The target is a DUF1320 domain-containing protein from Ignavibacteria bacterium.

Target sequence: MYSSREDFDKVINNDDLAALTGEQGDESLFAAIESADSIIDGYLSSVCTVLPLVNVPPVIRQLSIDIGLYNLHTRVQFKDIPEWVSKKYDNAIKMLRSISKGELILPGIIPEERLSKIIIGSDEKRTFK

Starting antibody Fv, with heavy (HC) and light (LC) chains each numbered sequentially: VH: EVQLQQSGAELVRPGASVKLSCTASGFTITNHLIHWVKQRPEQGLEWIGRIFYKYGITEYDPSFQGKATITADTSSNTAYLELSSLTSEDTAVYYCTRRKKNQGNAMGYWGQGTSVTVSS VL: DIQMTQSPASLSASVGETVTITCRASGNISNYLAWYQQKQGKSPQLLVYNAKNLADGVPSRFSGSGSGTQYSLKINSLQPEDFGSYYCQHFYWSPGYTFGGGTKLEVK

The two are predicted to dock like this:
Amino acid sequence: MYSSREDFDKVINNDDLAALTGEQGDESLFAAIESADSIIDGYLSSVCTVLPLVNVPPVIRQLSIDIGLYNLHTRVQFKDIPEWVSKKYDNAIKMLRSISKGELILPGIIPEERLSKIIIGSDEKRTFK
Amino acid sequence: EVQLQQSGAELVRPGASVKLSCTASGFTITNHLIHWVKQRPEQGLEWIGRIFYKYGITEYDPSFQGKATITADTSSNTAYLELSSLTSEDTAVYYCTRRKKNQGNAMGYWGQGTSVTVSS
Amino acid sequence: DIQMTQSPASLSASVGETVTITCRASGNISNYLAWYQQKQGKSPQLLVYNAKNLADGVPSRFSGSGSGTQYSLKINSLQPEDFGSYYCQHFYWSPGYTFGGGTKLEVK
């Protein structure tokens, strides 16, 4: 998993998280995170050969949180999703599209085509979009 | 019918390790959070930790870090609690538990418990 | 980490009496609290979840109440089968869950 319960505790207060998980308890939180991570892996598959990620970059952890929080909100009937949650989701998807197209290059998530330029025993800088 | 069947009583020496088992029937154990709970003689209940094998999650109470190792096996539908470097403080009954549907995180299903005795 | 203080530690009562057991949390647990009954030599059994809701098959003489940091279990008109130990537990992750110290309910 790319994010944790602790990560969510930093973003949303415990009362609101309790309301979103409801009678399904913590199993529903982990299901929402797994769904978020599946979406992320779908976008990363064009640029990364080893999935799921072992060393999770901080930006990927944040995407997991933003998408996971959106997934929790979509499960609650008769409740509008807060605009800030929807905006974080939309921005997360836009960033993932940019990564999948090679328009945004993250440290530790380098497209295979660009990795063919690996500098063996050298100090040469990596290219960033 | 949901059931949790635990392994039999253990009599062990100080410094040894023990591995307790909890076998599920009526559900797939790796698709749920499985908790372990300790009860020392004439004392209360202590939460040890939990495993969600499907998602690769294992979490412990800080006081059981380094003492307890929780694992699961999909082929046998069994969760395990391993206790290392046993002392007299580890003499207890150990339970595995699971939540019941629509009851939040409350522990609706309990194994019968496994007695561990650490003799000096 | 949220600590649970359960009282009393022991209680003697007669069949037909009404008793109340309390739990205080060191922080707000938002009704994420359960009550368990444990009879001698048996596993704990869930009585109440989410502070107030009776588990299936639990007699209506049991009731849970409270909010925030203070919670109670009330047993009206005690029956012989009600003697044993009682535990509260919070499920407000911080990190982990915590049980109360327990209440041993004995026949007078």

Every structure and binding outcome here comes from prediction rather than measurement.

## Round 1

Engagement of the target by the HC Q103T + LC S30G + LC Y92R variant is predicted to intensify over the starting design. In CDR-L1, glycine hydrogen-bonds to target D15 through its backbone, replacing the serine's bond. In CDR-L3, arginine lies against target N14 as tyrosine did, while LC Y97 gains a hydrogen bond to target R5. HC 103 only grazes target E23 either way. Added positive charge may suit this acidic surface, but no swap is isolated. The variant becomes the reference.

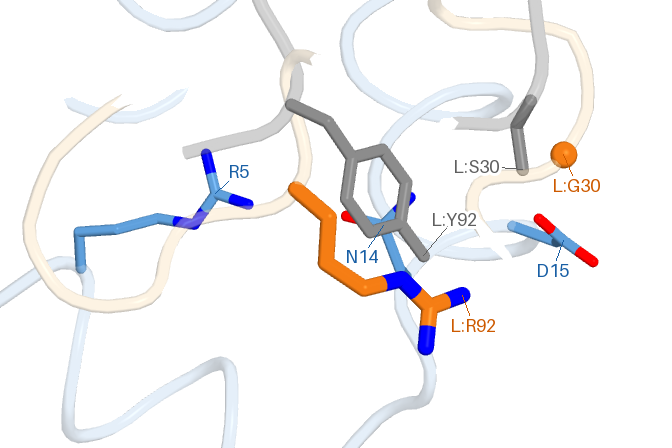
LC Y92R and LC S30G near target R5, N14 and D15, with old side chains gray, new ones orange and target residues blue. In every panel, a dashed line is a polar contact in that particular model; the text follows the consensus of the predictions, so the two can differ.

## Round 2

The predicted outcome of HC N102G is an improvement in engagement. This CDR-H3 asparagine rests against target E23, whereas glycine hardly reaches it. Elsewhere, the LC F91 backbone gains a hydrogen bond to target R5. The asparagine's contact seems dispensable, and a more flexible loop may let the antibody settle better. The swap joins the reference.

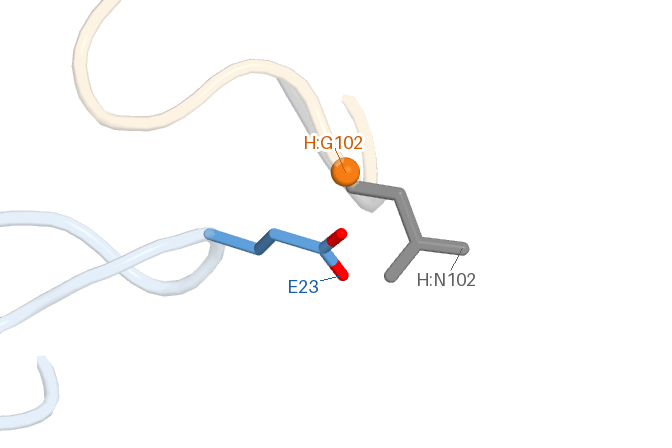
HC N102G beside target E23.

## Round 3

With HC I57V + LC F91Y, the binder is expected to bind much less strongly. Valine in CDR-H2 keeps the isoleucine's contacts with target M1 and F30, but LC Y91 has no steady hold on the target, giving up the backbone bond to R5. LC I29, W93 and Y97 also lose contacts with target N14, E6 and R5, respectively. The damage centers on the light chain, suggesting that the added hydroxyl fits poorly. The reference stands.

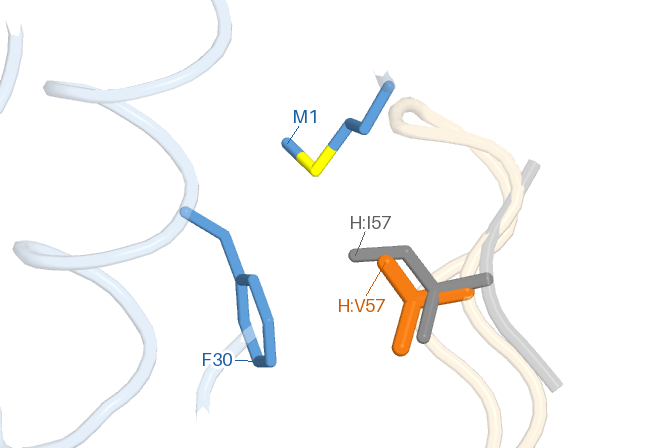
HC I57V beside target M1 and F30.

## Round 4

Predicted engagement by the HC L33F + LC G30A + LC Y32K variant wanes sharply. No reliable complex emerges, so only the old contacts can guide us. HC L33, in CDR-H1, nestles against target D26, E27 and F30 and bonds to E27 through its backbone. LC G30 skims target N14 and D15, and LC Y32 covers A18. Phenylalanine could crowd the leucine's site, and lysine may be a poor partner for alanine's methyl group. None of the swaps is kept.

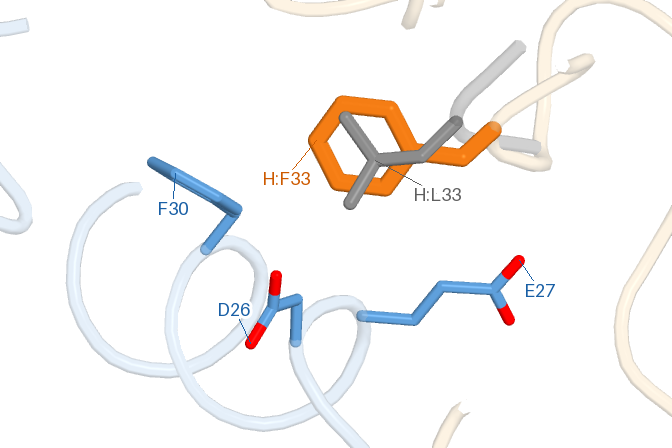
HC L33F with target D26, E27 and F30.

## Round 5

The modelled outcome of HC G104D + LC N31S is a loss of engagement. HC 104 keeps its backbone-to-backbone hydrogen bond with target E23, but now brings a carboxylate to an acidic loop. LC 31 loses its light touch on target D15. The backbone bonds from LC I29 to target N14 and LC F91 to target R5 disappear, as does the contact of LC W93 with target E6. Either charge repulsion or a loosened CDR-L1 could be responsible. The reference is unchanged.

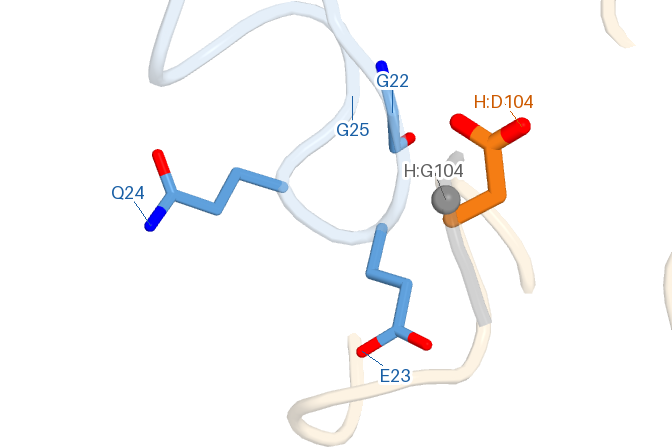
HC G104D along target G22, E23, Q24 and G25.

## Round 6

If the binder carries HC F52L + HC I57S, it is predicted to bind far less strongly, and its placement becomes uncertain. In the reference, both CDR-H2 residues press on target F30, with HC F52 also reaching E27 and HC I57 reaching M1. Losing an aromatic ring and trading a hydrocarbon for a small polar group probably strips cover from this hydrophobic patch. Both swaps are dropped.

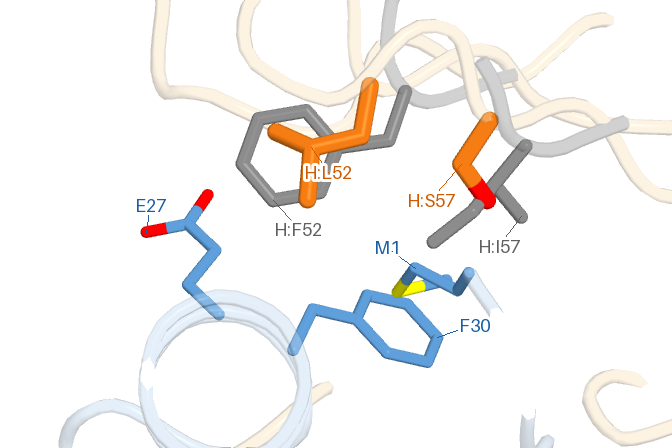
HC F52L and HC I57S with target M1, E27 and F30.

## Round 7

Engagement by the HC F52I + HC R99L + LC I29Y variant is computed to fall steeply, again without a dependable pose. HC R99, in CDR-H3, lies along target Q24 and E27 and hydrogen-bonds to the backbone of E23 and Q24, which a leucine side chain cannot do. HC 52 again loses its ring beside target F30, and tyrosine adds bulk where the LC I29 backbone bonds to target N14. Any of these could matter. The reference stays.

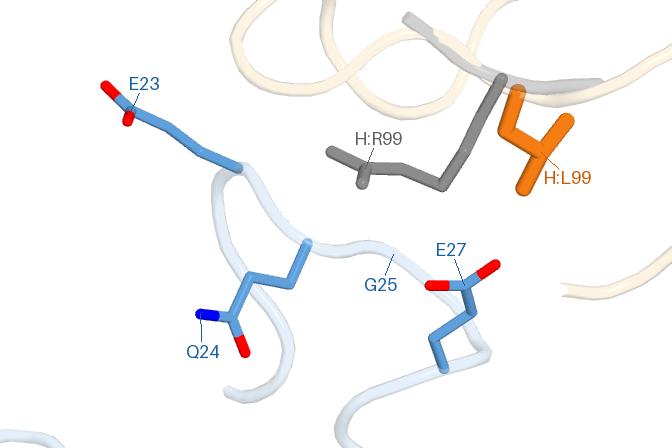
HC R99L, laid onto the earlier design's pose, with target E23, Q24, G25 and E27.

## Round 8

For HC Y53H + HC I57V + LC Y32I, the predicted outcome is better engagement. LC I32 sits against both target N14 and A18, where tyrosine met only A18, so a branched aliphatic side chain may fit this helix well. HC R99 gains a salt bridge to target E27, while HC 53 makes no steady contact before or after. HC V57 still covers target M1 and F30, and its presence here points to LC F91Y as the likelier trouble in round 3. All three swaps enter the reference.

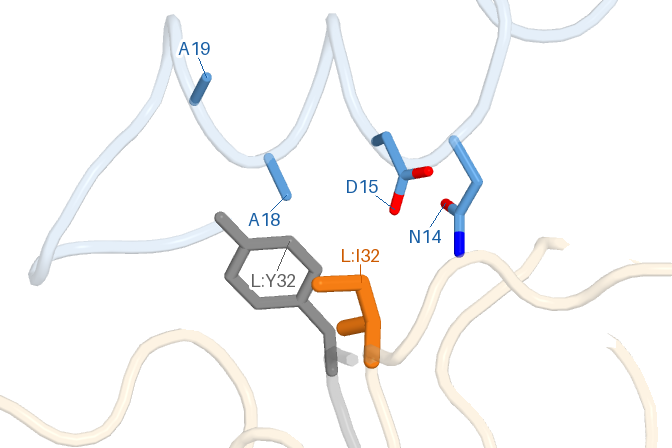
LC Y32I with target N14, D15, A18 and A19.

## Round 9

Edited by HC Y55V + HC T103S + HC G104A, the binder is expected to hold the target much more weakly. HC Y55, in CDR-H2, spans target M1, F30, A31 and E34, whereas valine reaches only M1 and E34. HC 103 and 104 keep their contacts with target E23, but the pose shifts, and the light chain loses hydrogen bonds to target N14 and R5. The missing ring is a plausible cause, though a stiffer backbone at HC 104 may contribute. The reference is retained.

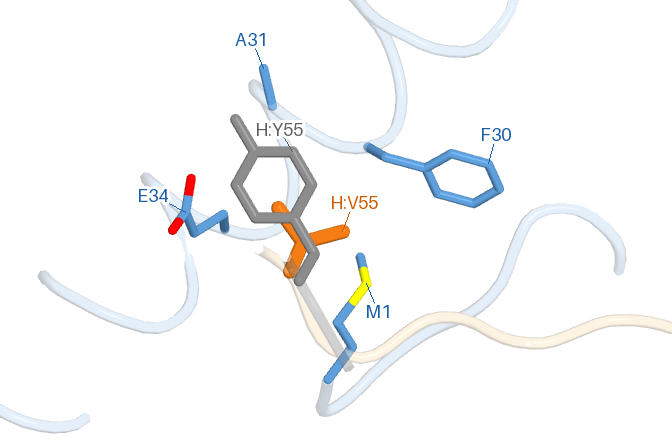
HC Y55V with target M1, F30, A31 and E34.

## Round 10

Engagement by the HC K100G + HC N105D variant is predicted to strengthen. Within CDR-H3, position 100 has no steady target contact in either form. HC D105 keeps the asparagine's fit against target G25 and D26 and its bond to the D26 backbone, but trades a further hydrogen bond with D26 for a close approach of like charges. HC R99 also loses its bonds to the backbone of target E23 and Q24. These contacts do not explain the gain. Both swaps pass into the reference.

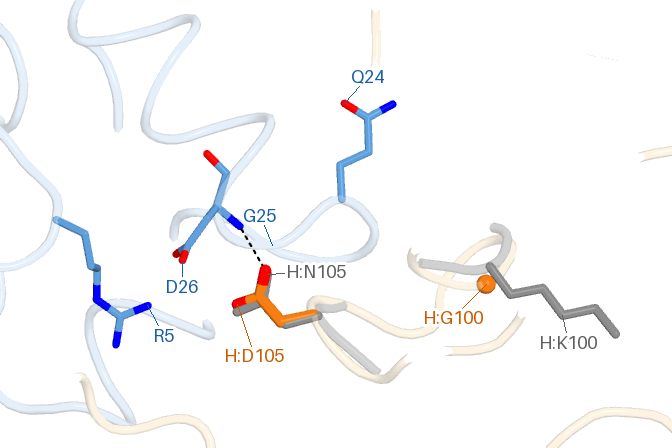
HC N105D and HC K100G, with target R5, Q24, G25 and D26.

## Round 11

The computed outcome of LC I32V is essentially no change in engagement. The shorter valine keeps the contact with target N14 but no longer reaches A18, which suggests that touching both is unnecessary. The reference keeps isoleucine.

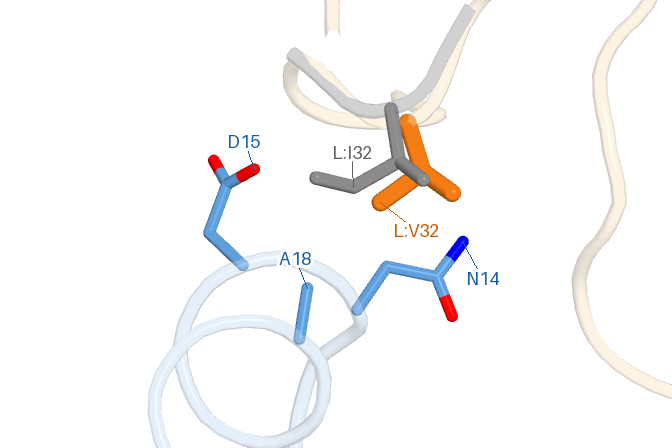
LC I32V with target N14, D15 and A18.

## Round 12

With LC G30A, the binder is predicted to bind less strongly. Alanine leans on target D15, which glycine only brushes, yet backbone hydrogen bonds vanish from LC I29 to target N14, LC N31 to D15 and LC F91 to R5. A side chain here may hold the loop away from the helix, so added contact at one residue costs its neighbors. Glycine stays.

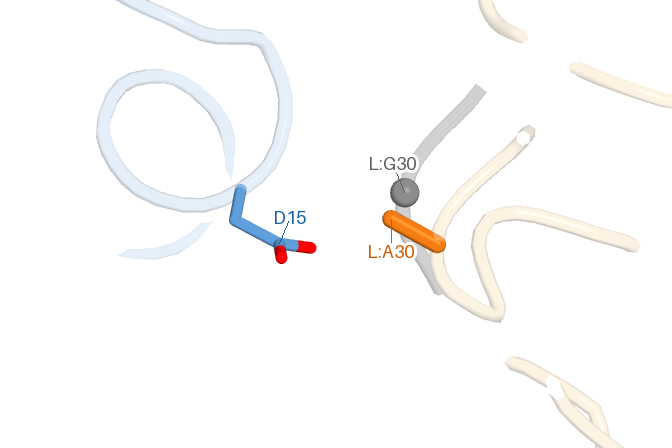
LC G30A beside target D15.

## Round 13

Modelled engagement by the HC R50D + HC G102K + HC G104Y variant drops greatly, leaving no trustworthy pose. HC R50, in CDR-H2, forms a salt bridge with target D26 and lies against F30, so aspartate would turn attraction into repulsion. The other swaps put large side chains in place of glycines near target E23, where room may be limited. Their effects cannot be separated, and none is adopted.

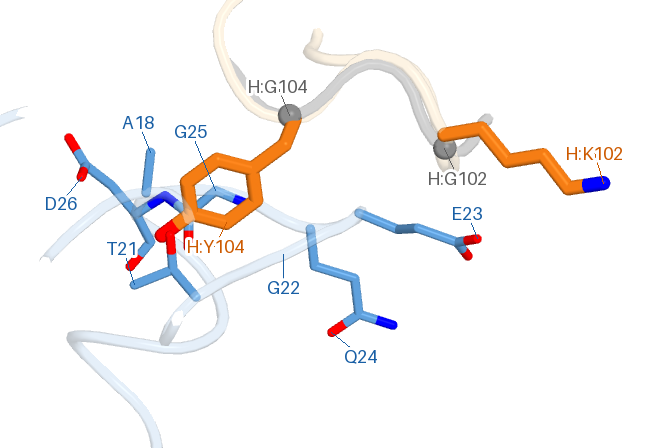
HC G104Y and HC G102K, laid onto the earlier design's pose, with target A18 and the stretch from T21 to D26.

## Round 14

The expected outcome of LC I32H is about the same engagement. Histidine touches target A18 but not N14, the reverse of valine, and LC W93 loses a backbone bond to target D9. The position appears to tolerate varied side chains. The reference keeps isoleucine.

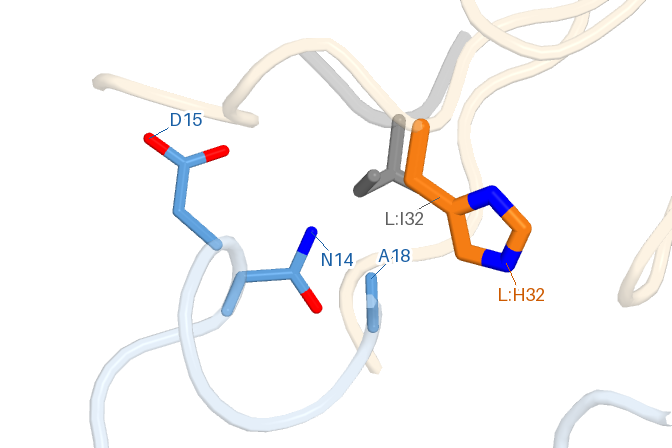
LC I32H with target N14, D15 and A18.

## What the predictions favor

The best design is the reference from round 10, predicted to bind far better than the start, with a confidently modelled interface. It carries HC Y53H + I57V + K100G + N102G + Q103T + N105D and LC S30G + Y32I + Y92R.

Final sequence: VH: EVQLQQSGAELVRPGASVKLSCTASGFTITNHLIHWVKQRPEQGLEWIGRIFHKYGVTEYDPSFQGKATITADTSSNTAYLELSSLTSEDTAVYYCTRRGKGTGDAMGYWGQGTSVTVSS VL: DIQMTQSPASLSASVGETVTITCRASGNIGNILAWYQQKQGKSPQLLVYNAKNLADGVPSRFSGSGSGTQYSLKINSLQPEDFGSYYCQHFRWSPGYTFGGGTKLEVK

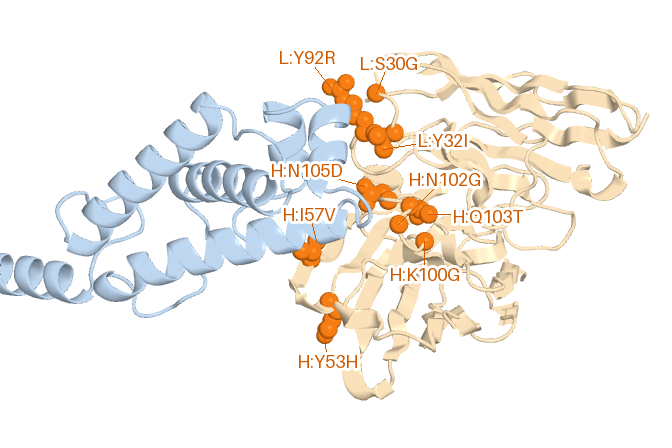
The whole final complex, with the target pale blue, the binder pale orange and side chains that differ from the start as orange spheres.

Around target M1 and F30, the predictions favor hydrophobic cover: aromatic rings at HC 52 and 55, leucine at HC 33, and valine or isoleucine at HC 57. The acidic target residues D26 and E27 suit arginines at HC 50 and 99, supported by hydrogen bonds from HC H32 and LC Y97, although aspartate is accommodated at HC 105. Near target E23, glycines at HC 102 and 104 are preferred.

The light chain holds target R5, N14 and D15 largely through backbone hydrogen bonds, favoring glycine at LC 30 and phenylalanine at LC 91, with LC W93 covering target R5 and E6. LC 32 accepts isoleucine, valine or histidine about equally.

The predictions argue against shrinking the CDR-H2 aromatics, removing the HC 50 or 99 arginines, or adding bulk at HC 33, HC 104, LC 30 or LC 91. Of these cautions, only the one at LC 30 rests on a swap tested alone.